Student: The target is an NADPH-dependent FMN reductase from Methanoplanus: MKVTGFVGSPRKNGNTAALVFKVLEGAEKAGAETELVYLCDYDFKDCQGCMHCKSSDSCRLEDGMQELYDKIRFSDAIVFGTPVYFSQMSGLMKNFIDRMYALIDREYNSRIDAGIKYSVVMTQGNPNRAAFRDITKTFDFAMHFFEGVNSGWVVAGGLAKPKDVLEQEDILDEAFETGIKLAGQNNSEETGI

The starting nanobody, numbered sequentially, is: QVKLEESGGGSVQAGGSLRLSCAASGHIKSEALIGWFRQVPGKEREGVARIHLLLGVTWYADSVRDRFTISQDNAKNTVYLQMNSLKLEDTAIYYCTLNESGIIGSIEAYKVWGQGTQVTVSS

Folding the sequences together gives this model.
């Protein structure tokens, strides 16, 4: 069981990375192998709209996204972590999501294993945790093409400085529990161990 | 080329305390994990504690939670493991390790290991 957290913040020491890391700790507690991935470490372009991935089996761009495709393919579950920038997910996270279009073939079948679990972690200055809830609909729509299973979302608000989220015990507990759900602790009985 | 040097091991009576140090020489990524593993002869190495150097987030094995504290001193490029209320079961060789890969919780991701330091707890 592999759970990969993708951090869409350029601030590696920020609240998004810390909260994603806490989700991964929950998954590790439940027996998963985990990986923290900073998208800002990868040099990749936005989707070019060329449709090459529909006439062949992969994206033609030879950039850092190629390694990220492998990380997706070998994950049983994914955490998407994004700050709220200007009422939306970060541009870095949106670029990553756009490039996942190459994981769908021309007949709209998934090129990755169906039923991948995912969760969304969002960090925001606004203390109203519901203020930007519609962002999760974008993730849910994209993951629909992979028969994705939404295992929860975690929103931390009222954040001003890096690592402020580390003082929000209730949110950290929620993130940890989300990680346990992602690792499929309930699914072990369903799969017949 | 990164090297890790442990110190602070030794013998102590049950209920006592020890402080292990892990000094790193060379360049380390700011987002690296430094961890402590321990090994009882004849058994596999087990994770004890780790710290994410950039985020400051810590993790502890259940067997040591609330008794051990991991901390860092960035000015000295050193990580510490404070071990309180030591038990006979804590007797082991303790290894400091470095993981720069982003893979969490896999022993294979820890590529740099110290020589180890013996901790012996007696009644």
């Amino acid at each position: 069981m592999k759970v990969t957290g993708f951090v869409g913040s350029p601030r590696k020491n920020g609240n998004t990375a810390a909260l994603v890391f806490k989700v991964l700790e929950g998954a590790e507690k439940a027996g998963a192998e985990t990986e923290l991935v900073y998208l800002c470490d990868y040099d990749f372009k936005d989707c070019q709209g060329c449709m090459h991935c529909k006439s062949s089996d992969s994206c033609r761009l030879e950039d850092g996204m190629q390694e990220l495709y492998d990380k997706i393919r070998f994950s049983d579950a994914i955490v998407f972590g994004t700050p709220v920038y200007f009422s939306q997910m970060s541009g870095l996270m949106k670029n990553f999501i756009d490039r996942m279009y190459a994981l769908i073939d021309r007949e709209y079948n998934s090129r990755i294993d169906a039923g991948i679990k995912y969760s969304v972690v969002m960090t925001q200055g606004n203390p109203n945790r519901a203020a930007f809830r519609d962002i999760t609909k974008t993730f849910d729509f994209a993951m629909h093409f992979f028969e994705g299973v939404n295992s929860g979302w975690v929103v931390a608000g009222g954040l001003a400085k890096p690592k402020d989220v580390l003082e929000q015990e209730d949110i950290l507990d929620e993130a940890f529990e989300t990680g346990i759900k992602l690792a499929g602790q309930n699914n072990s009985e369903e799969t017949g161990i | 080329q990164v090297k890790l040097e442990e110190s602070g091991g030794g013998s102590v009576q049950a209920g006592g305390s020890l402080r292990l140090s892990c000094a790193a020489s060379g360049h380390i990524k700011s987002e690296a994990l430094i961890g402590w593993f321990r090994q009882v002869p004849g058994k596999e190495r087990e994770g004890v504690a780790r710290i994410h150097l950039l985020l400051g987030v810590t993790w502890y094995a259940d067997s040591v939670r609330d008794r051990f504290t991991i901390s860092q001193d960035n000015a000295k490029n050193t990580v510490y493991l404070q071990m309180n209320s030591l038990k006979l079961e804590d007797t082991a060789i303790y290894y400091c390790t470095l993981n720069e890969s982003g893979i969490i919780g896999s022993i294979e991701a820890y590529k740099v290991w110290g020589q180890g330091t013996q901790v012996t707890v007696s009644s």

All structures and binding effects here are computational predictions, with no experimental measurements behind them.

What happens when the binder takes K29Y, W59Y and G102N?

Tutor: Predicted binding is reduced. Originally, binder K29 in CDR1 has no lasting contact, W59 in CDR2 grazes target E25 and E28, and G102 in CDR3 shares a backbone hydrogen bond with target L36. The mutant cannot be placed reliably, so its contacts are unknown and no single mutation can be blamed.

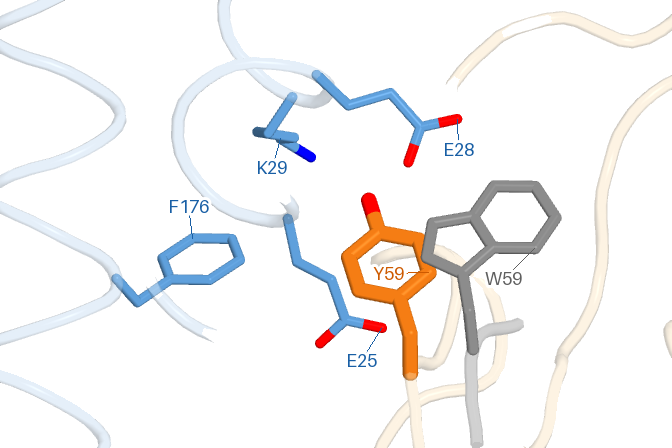
W59Y near target E25, E28, K29 and F176, with the old side chain gray, the new one orange and target residues blue. In every panel, a dashed line is a polar contact in that particular model; the description keeps to bonds found in a majority of the models.

Student: What about L54E, L55D, T58S and G102S?

Tutor: The calculation disfavors them. In CDR2, L54 rests against target K12 and N13, while L55 covers target N13, A17, A18 and F21. T58 only brushes target E25. No dependable pose emerges. Burying carboxylates where leucines sat could be costly, though the other mutations may contribute.

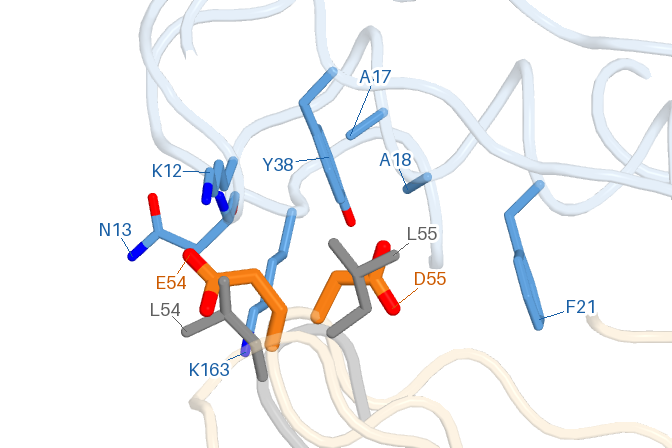
L55D and L54E beside target K12, N13, A17, A18, F21 and K163.

Student: And I34M alone?

Tutor: Predicted binding is essentially unchanged. Neither side chain at this CDR1 position keeps contact with the target, although binder I104 slips off target T34. The starting design remains the running best.

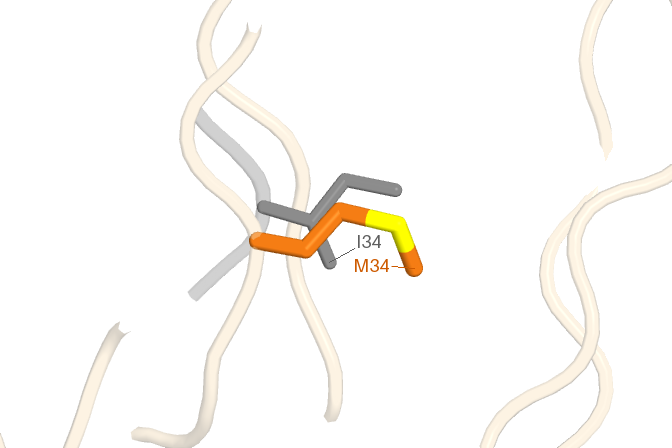
I34M, with no target residue close enough to draw.

Student: How do E31D, L33I and I104L fare?

Tutor: Predicted binding is greatly improved, making this the running best. In CDR1, E31 has a salt bridge to target K12 but lies near the like-charged target D41. The shorter D31 has neither interaction and just skims target Y38. Binder I33, like the leucine, leans on target F21. In CDR3, I104 contacts target F21, L24 and T34, whereas L104 lies against F21 and E25 without the backbone bond to T34.

Binder G105 gains a backbone hydrogen bond to target E28, while binder R50 loses its salt bridges to target E25 and E28, and G102 its bond to target L36. Less repulsion or a better hydrophobic fit may outweigh these losses, but no mutation is isolated.

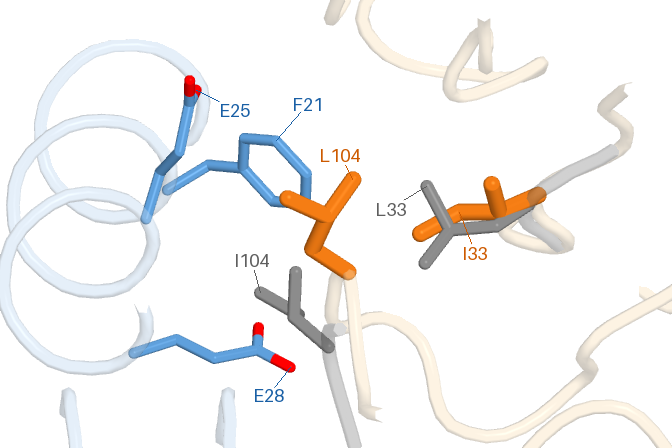
I104L and L33I near target F21, E25 and E28, with the old binder overlaid on the new pose.

Student: From there, what do D31Y, L54P and G105R do?

Tutor: They are strongly disfavored by the calculation, and the pose becomes uncertain. In the running best, the backbones of L54 and G105 hydrogen-bond to target K163 and E28, respectively. Proline could distort CDR2, while tyrosine and arginine may crowd places occupied by small residues.

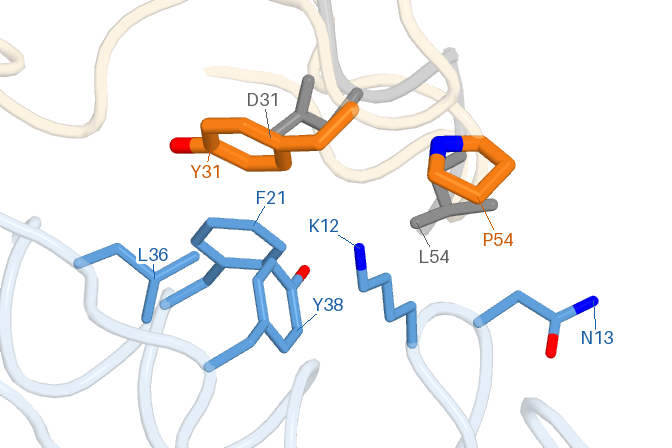
L54P and D31Y near target K12, N13, F21 and Y38.

Student: What of L54Q, L55M, G102P and S106N?

Tutor: Predicted binding falls sharply. Both leucines lining the target patch from K12 to F21 are replaced, and proline restricts CDR3 where glycine lightly touches target F21 and L36. S106 has no lasting contact to lose. Without a trustworthy pose, the cause stays open.

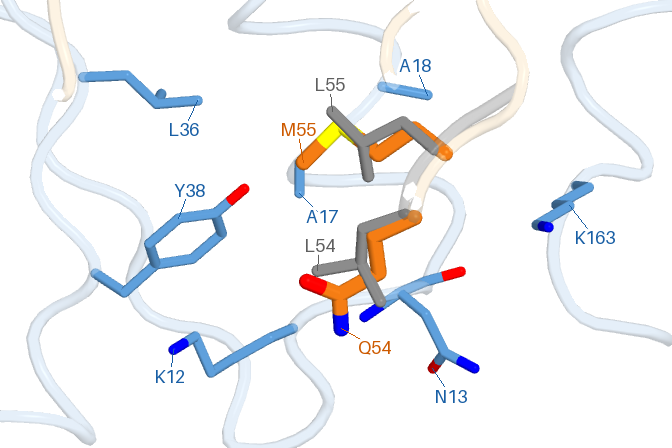
L55M and L54Q, overlaid on the earlier pose, near target K12, N13, A17 and A18.

Student: What does W59Y do by itself?

Tutor: The calculation strongly disfavors it. W59 lies against target E25 in the running best, and the tyrosine mutant has no reliable placement. The larger ring may supply surface that this particular arrangement needs.

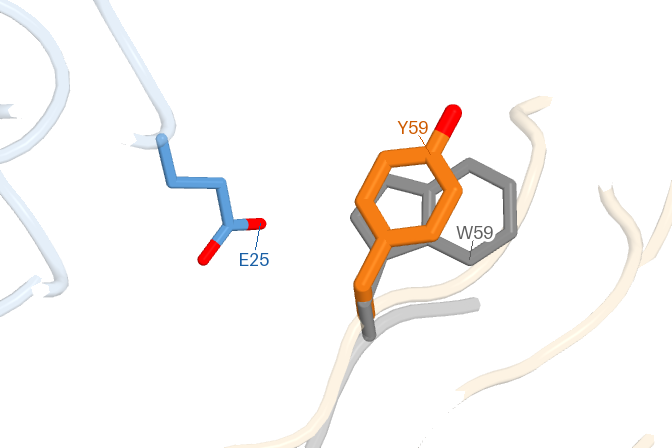
W59Y beside target E25.

Student: And S106N by itself?

Tutor: Predicted binding is greatly reduced, again with an unresolved pose. Since this CDR3 serine has no steady partner on the target, the contacts do not explain the loss.

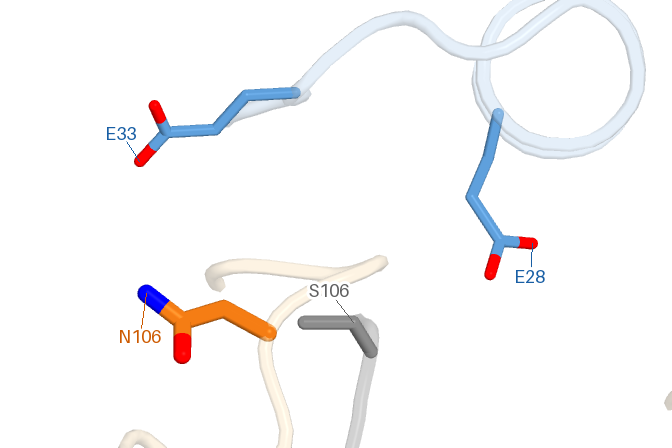
S106N near target E28 and E33.

Student: How about G102N alone?

Tutor: It is disfavored by the calculation. Where glycine grazes target F21 and L36, asparagine settles against L36 and forms a backbone hydrogen bond with it. Binder R50 also regains its salt bridges. However, binder V57 leaves target A18, I103 trades target T34 for E33, and L104 leaves target E25. The lost packing may outweigh the polar gains here.

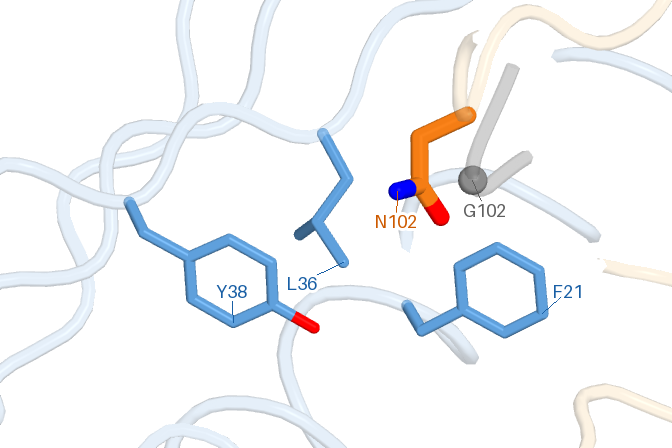
G102N near target F21, L36 and Y38.

Student: What follows from I33W, L54S and G105N?

Tutor: A large drop in predicted binding. Binder W33 still meets target F21. S54 keeps the backbone bond to target K163 but loses leucine's contacts with K12 and N13. N105 hydrogen-bonds to the backbone of target A32 and T34, replacing glycine's bond to target E28. The pose shifts, taking binder H52 and L55 off target F21, and V57 off target A18. New hydrogen bonds apparently cannot compensate for uncovering that hydrophobic surface.

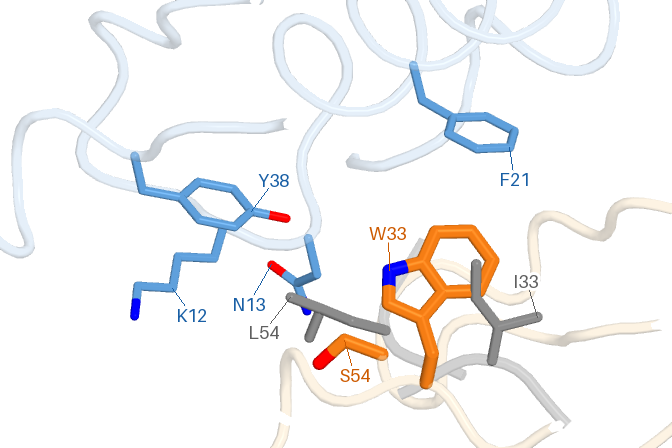
L54S and I33W near target K12, N13, F21 and Y38.

Student: What does I34M do on the current running best?

Tutor: Predicted binding is improved, and M34 is carried forward. It still has no steady target contact, and binder I103 loses its contact with target T34, so the interface does not explain the gain. An indirect effect on loop support is possible, one that depends on background, since the same mutation is neutral in the starting design.

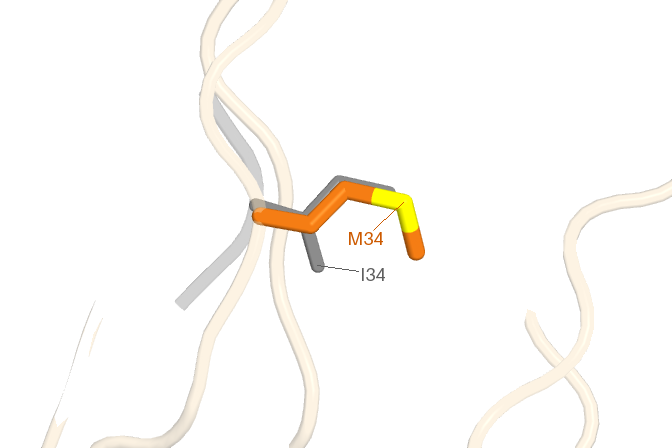
I34M, with no target residue within drawing range.

Student: How does a mutant with D31N, L54M, L55Y and V57I do?

Tutor: It is heavily disfavored, and the calculation finds no convincing pose. Binder L55 and V57 both sit against target A18 and F21. Larger side chains might overfill that space, but positions 31 and 54 change too.

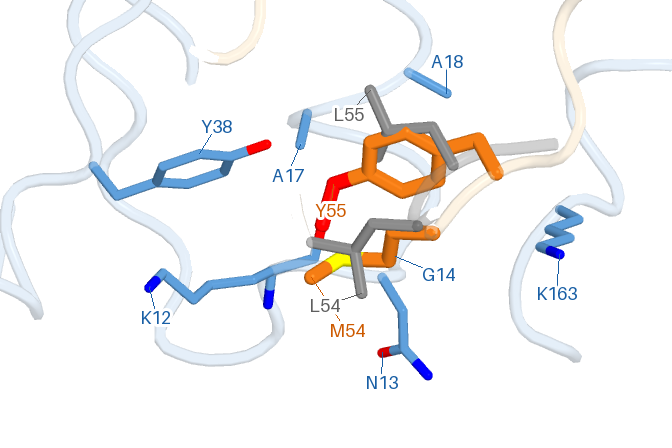
L55Y and L54M near target K12, N13, A17 and A18.

Student: And I107E?

Tutor: Predicted binding is much reduced. Neither residue holds a target contact, so the cause is not evident. The isoleucine might support the shape of CDR3, or the added negative charge might suit the target's nearby glutamates poorly.

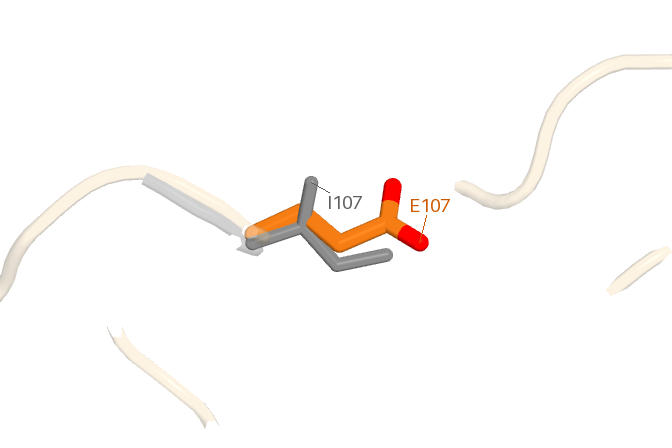
I107E, with no target residue near enough to show.

Student: What about H52Y, L54P, L55A and I103E?

Tutor: The calculation strongly disfavors the set, leaving its placement uncertain. Binder H52 and L55 flank target F21, and I103 lies along target E35 and L36. Alanine removes much of the leucine's hydrophobic surface, proline constrains CDR2, and glutamate could repel target E35. Any of these might contribute.

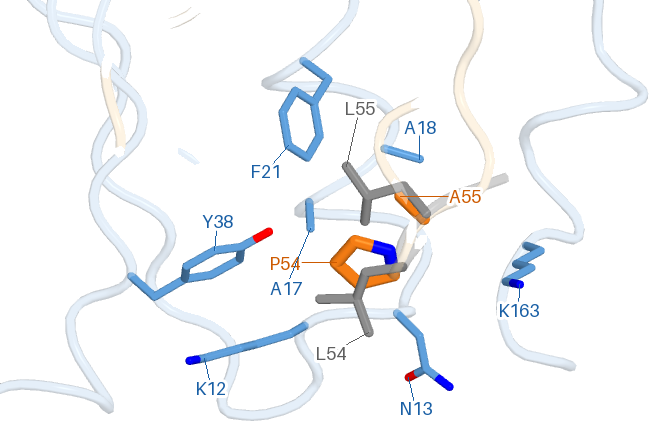
L55A and L54P near target K12, N13, A17, A18 and F21.

Student: What comes of L55V, G102M, I103Y and G105V?

Tutor: Predicted binding drops steeply, with no reliable pose to inspect. Valine has less reach than L55 toward target A17, A18 and F21. Meanwhile, CDR3 gains bulk along target E35 and L36, and where G105 bonds to target E28. Poor shape matching is plausible, even though the new side chains are largely hydrophobic.

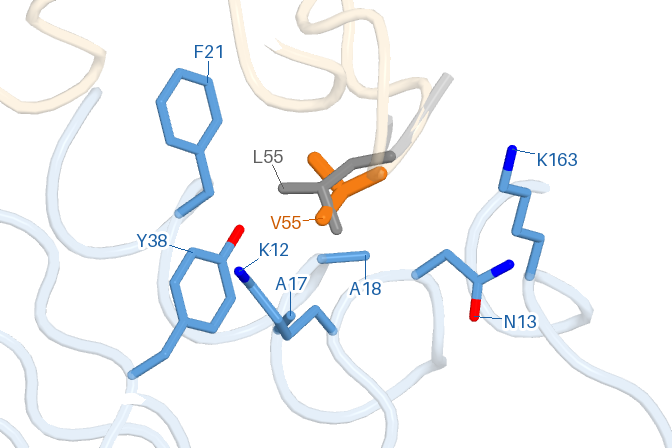
L55V near target N13, A17, A18 and F21.

Student: And W59Y, G102N, S106N and Y110W together?

Tutor: This mutant is favored by the calculation and becomes the running best. Where W59 now only grazes target E25, Y59 rests against both E25 and F176. N102 lies against target L36 and bonds to its backbone, and N106 gains a hydrogen bond to target E33. Position 110 has no steady contact before or after. Binder R50 recovers its salt bridges and T58 makes a backbone bond to target K22, while I103 leaves target L36 and L104 leaves target E25.

W59Y, G102N and S106N are each disfavored alone, before M34 is present. Their effects seem to depend on context, but cooperation among them cannot be separated from help by M34 or W110.

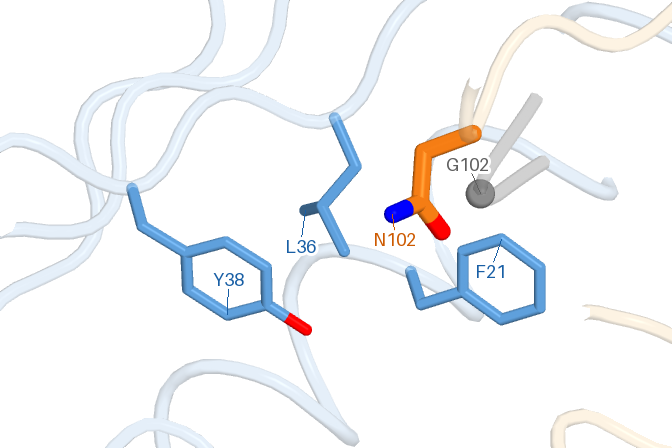
G102N beside target F21, L36 and Y38.

Student: Which design is best overall?

Tutor: That last mutant, with a confidently modelled interface and predicted binding far above the start. It carries E31D, L33I, I34M, W59Y, G102N, I104L, S106N and Y110W: QVKLEESGGGSVQAGGSLRLSCAASGHIKSDAIMGWFRQVPGKEREGVARIHLLLGVTYYADSVRDRFTISQDNAKNTVYLQMNSLKLEDTAIYYCTLNESNILGNIEAWKVWGQGTQVTVSS

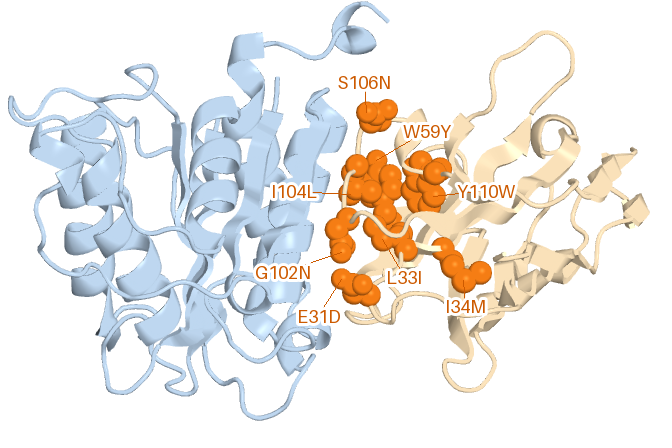
The final complex, target pale blue and binder pale orange, with side chains that differ from the start as orange spheres.

Student: What does this target want from a binder?

Tutor: The predictions favor a close, mostly hydrophobic fit around target F21, supplied by binder I33, H52, L55, V57 and L104. Leucines at binder 54 and 55 extend that cover over target K12, N13, A17 and A18. Every mutant replacing either is disfavored, though always alongside other mutations.

They also favor a CDR3 lying along the target strand from E33 to L36, with backbone bonds from binder 102 and 104, isoleucine at 103, glycine at 105 and, in the final combination, asparagines at 102 and 106. Around this core, binder R50 complements target E25 and E28, binder D62 pairs with target K29, and an aromatic ring at binder 59 meets target E25.

The predictions argue against glutamate at binder 107 and, less certainly, against acids or proline at the CDR2 leucines, extra bulk at 105, and trading hydrophobic packing for polar contacts.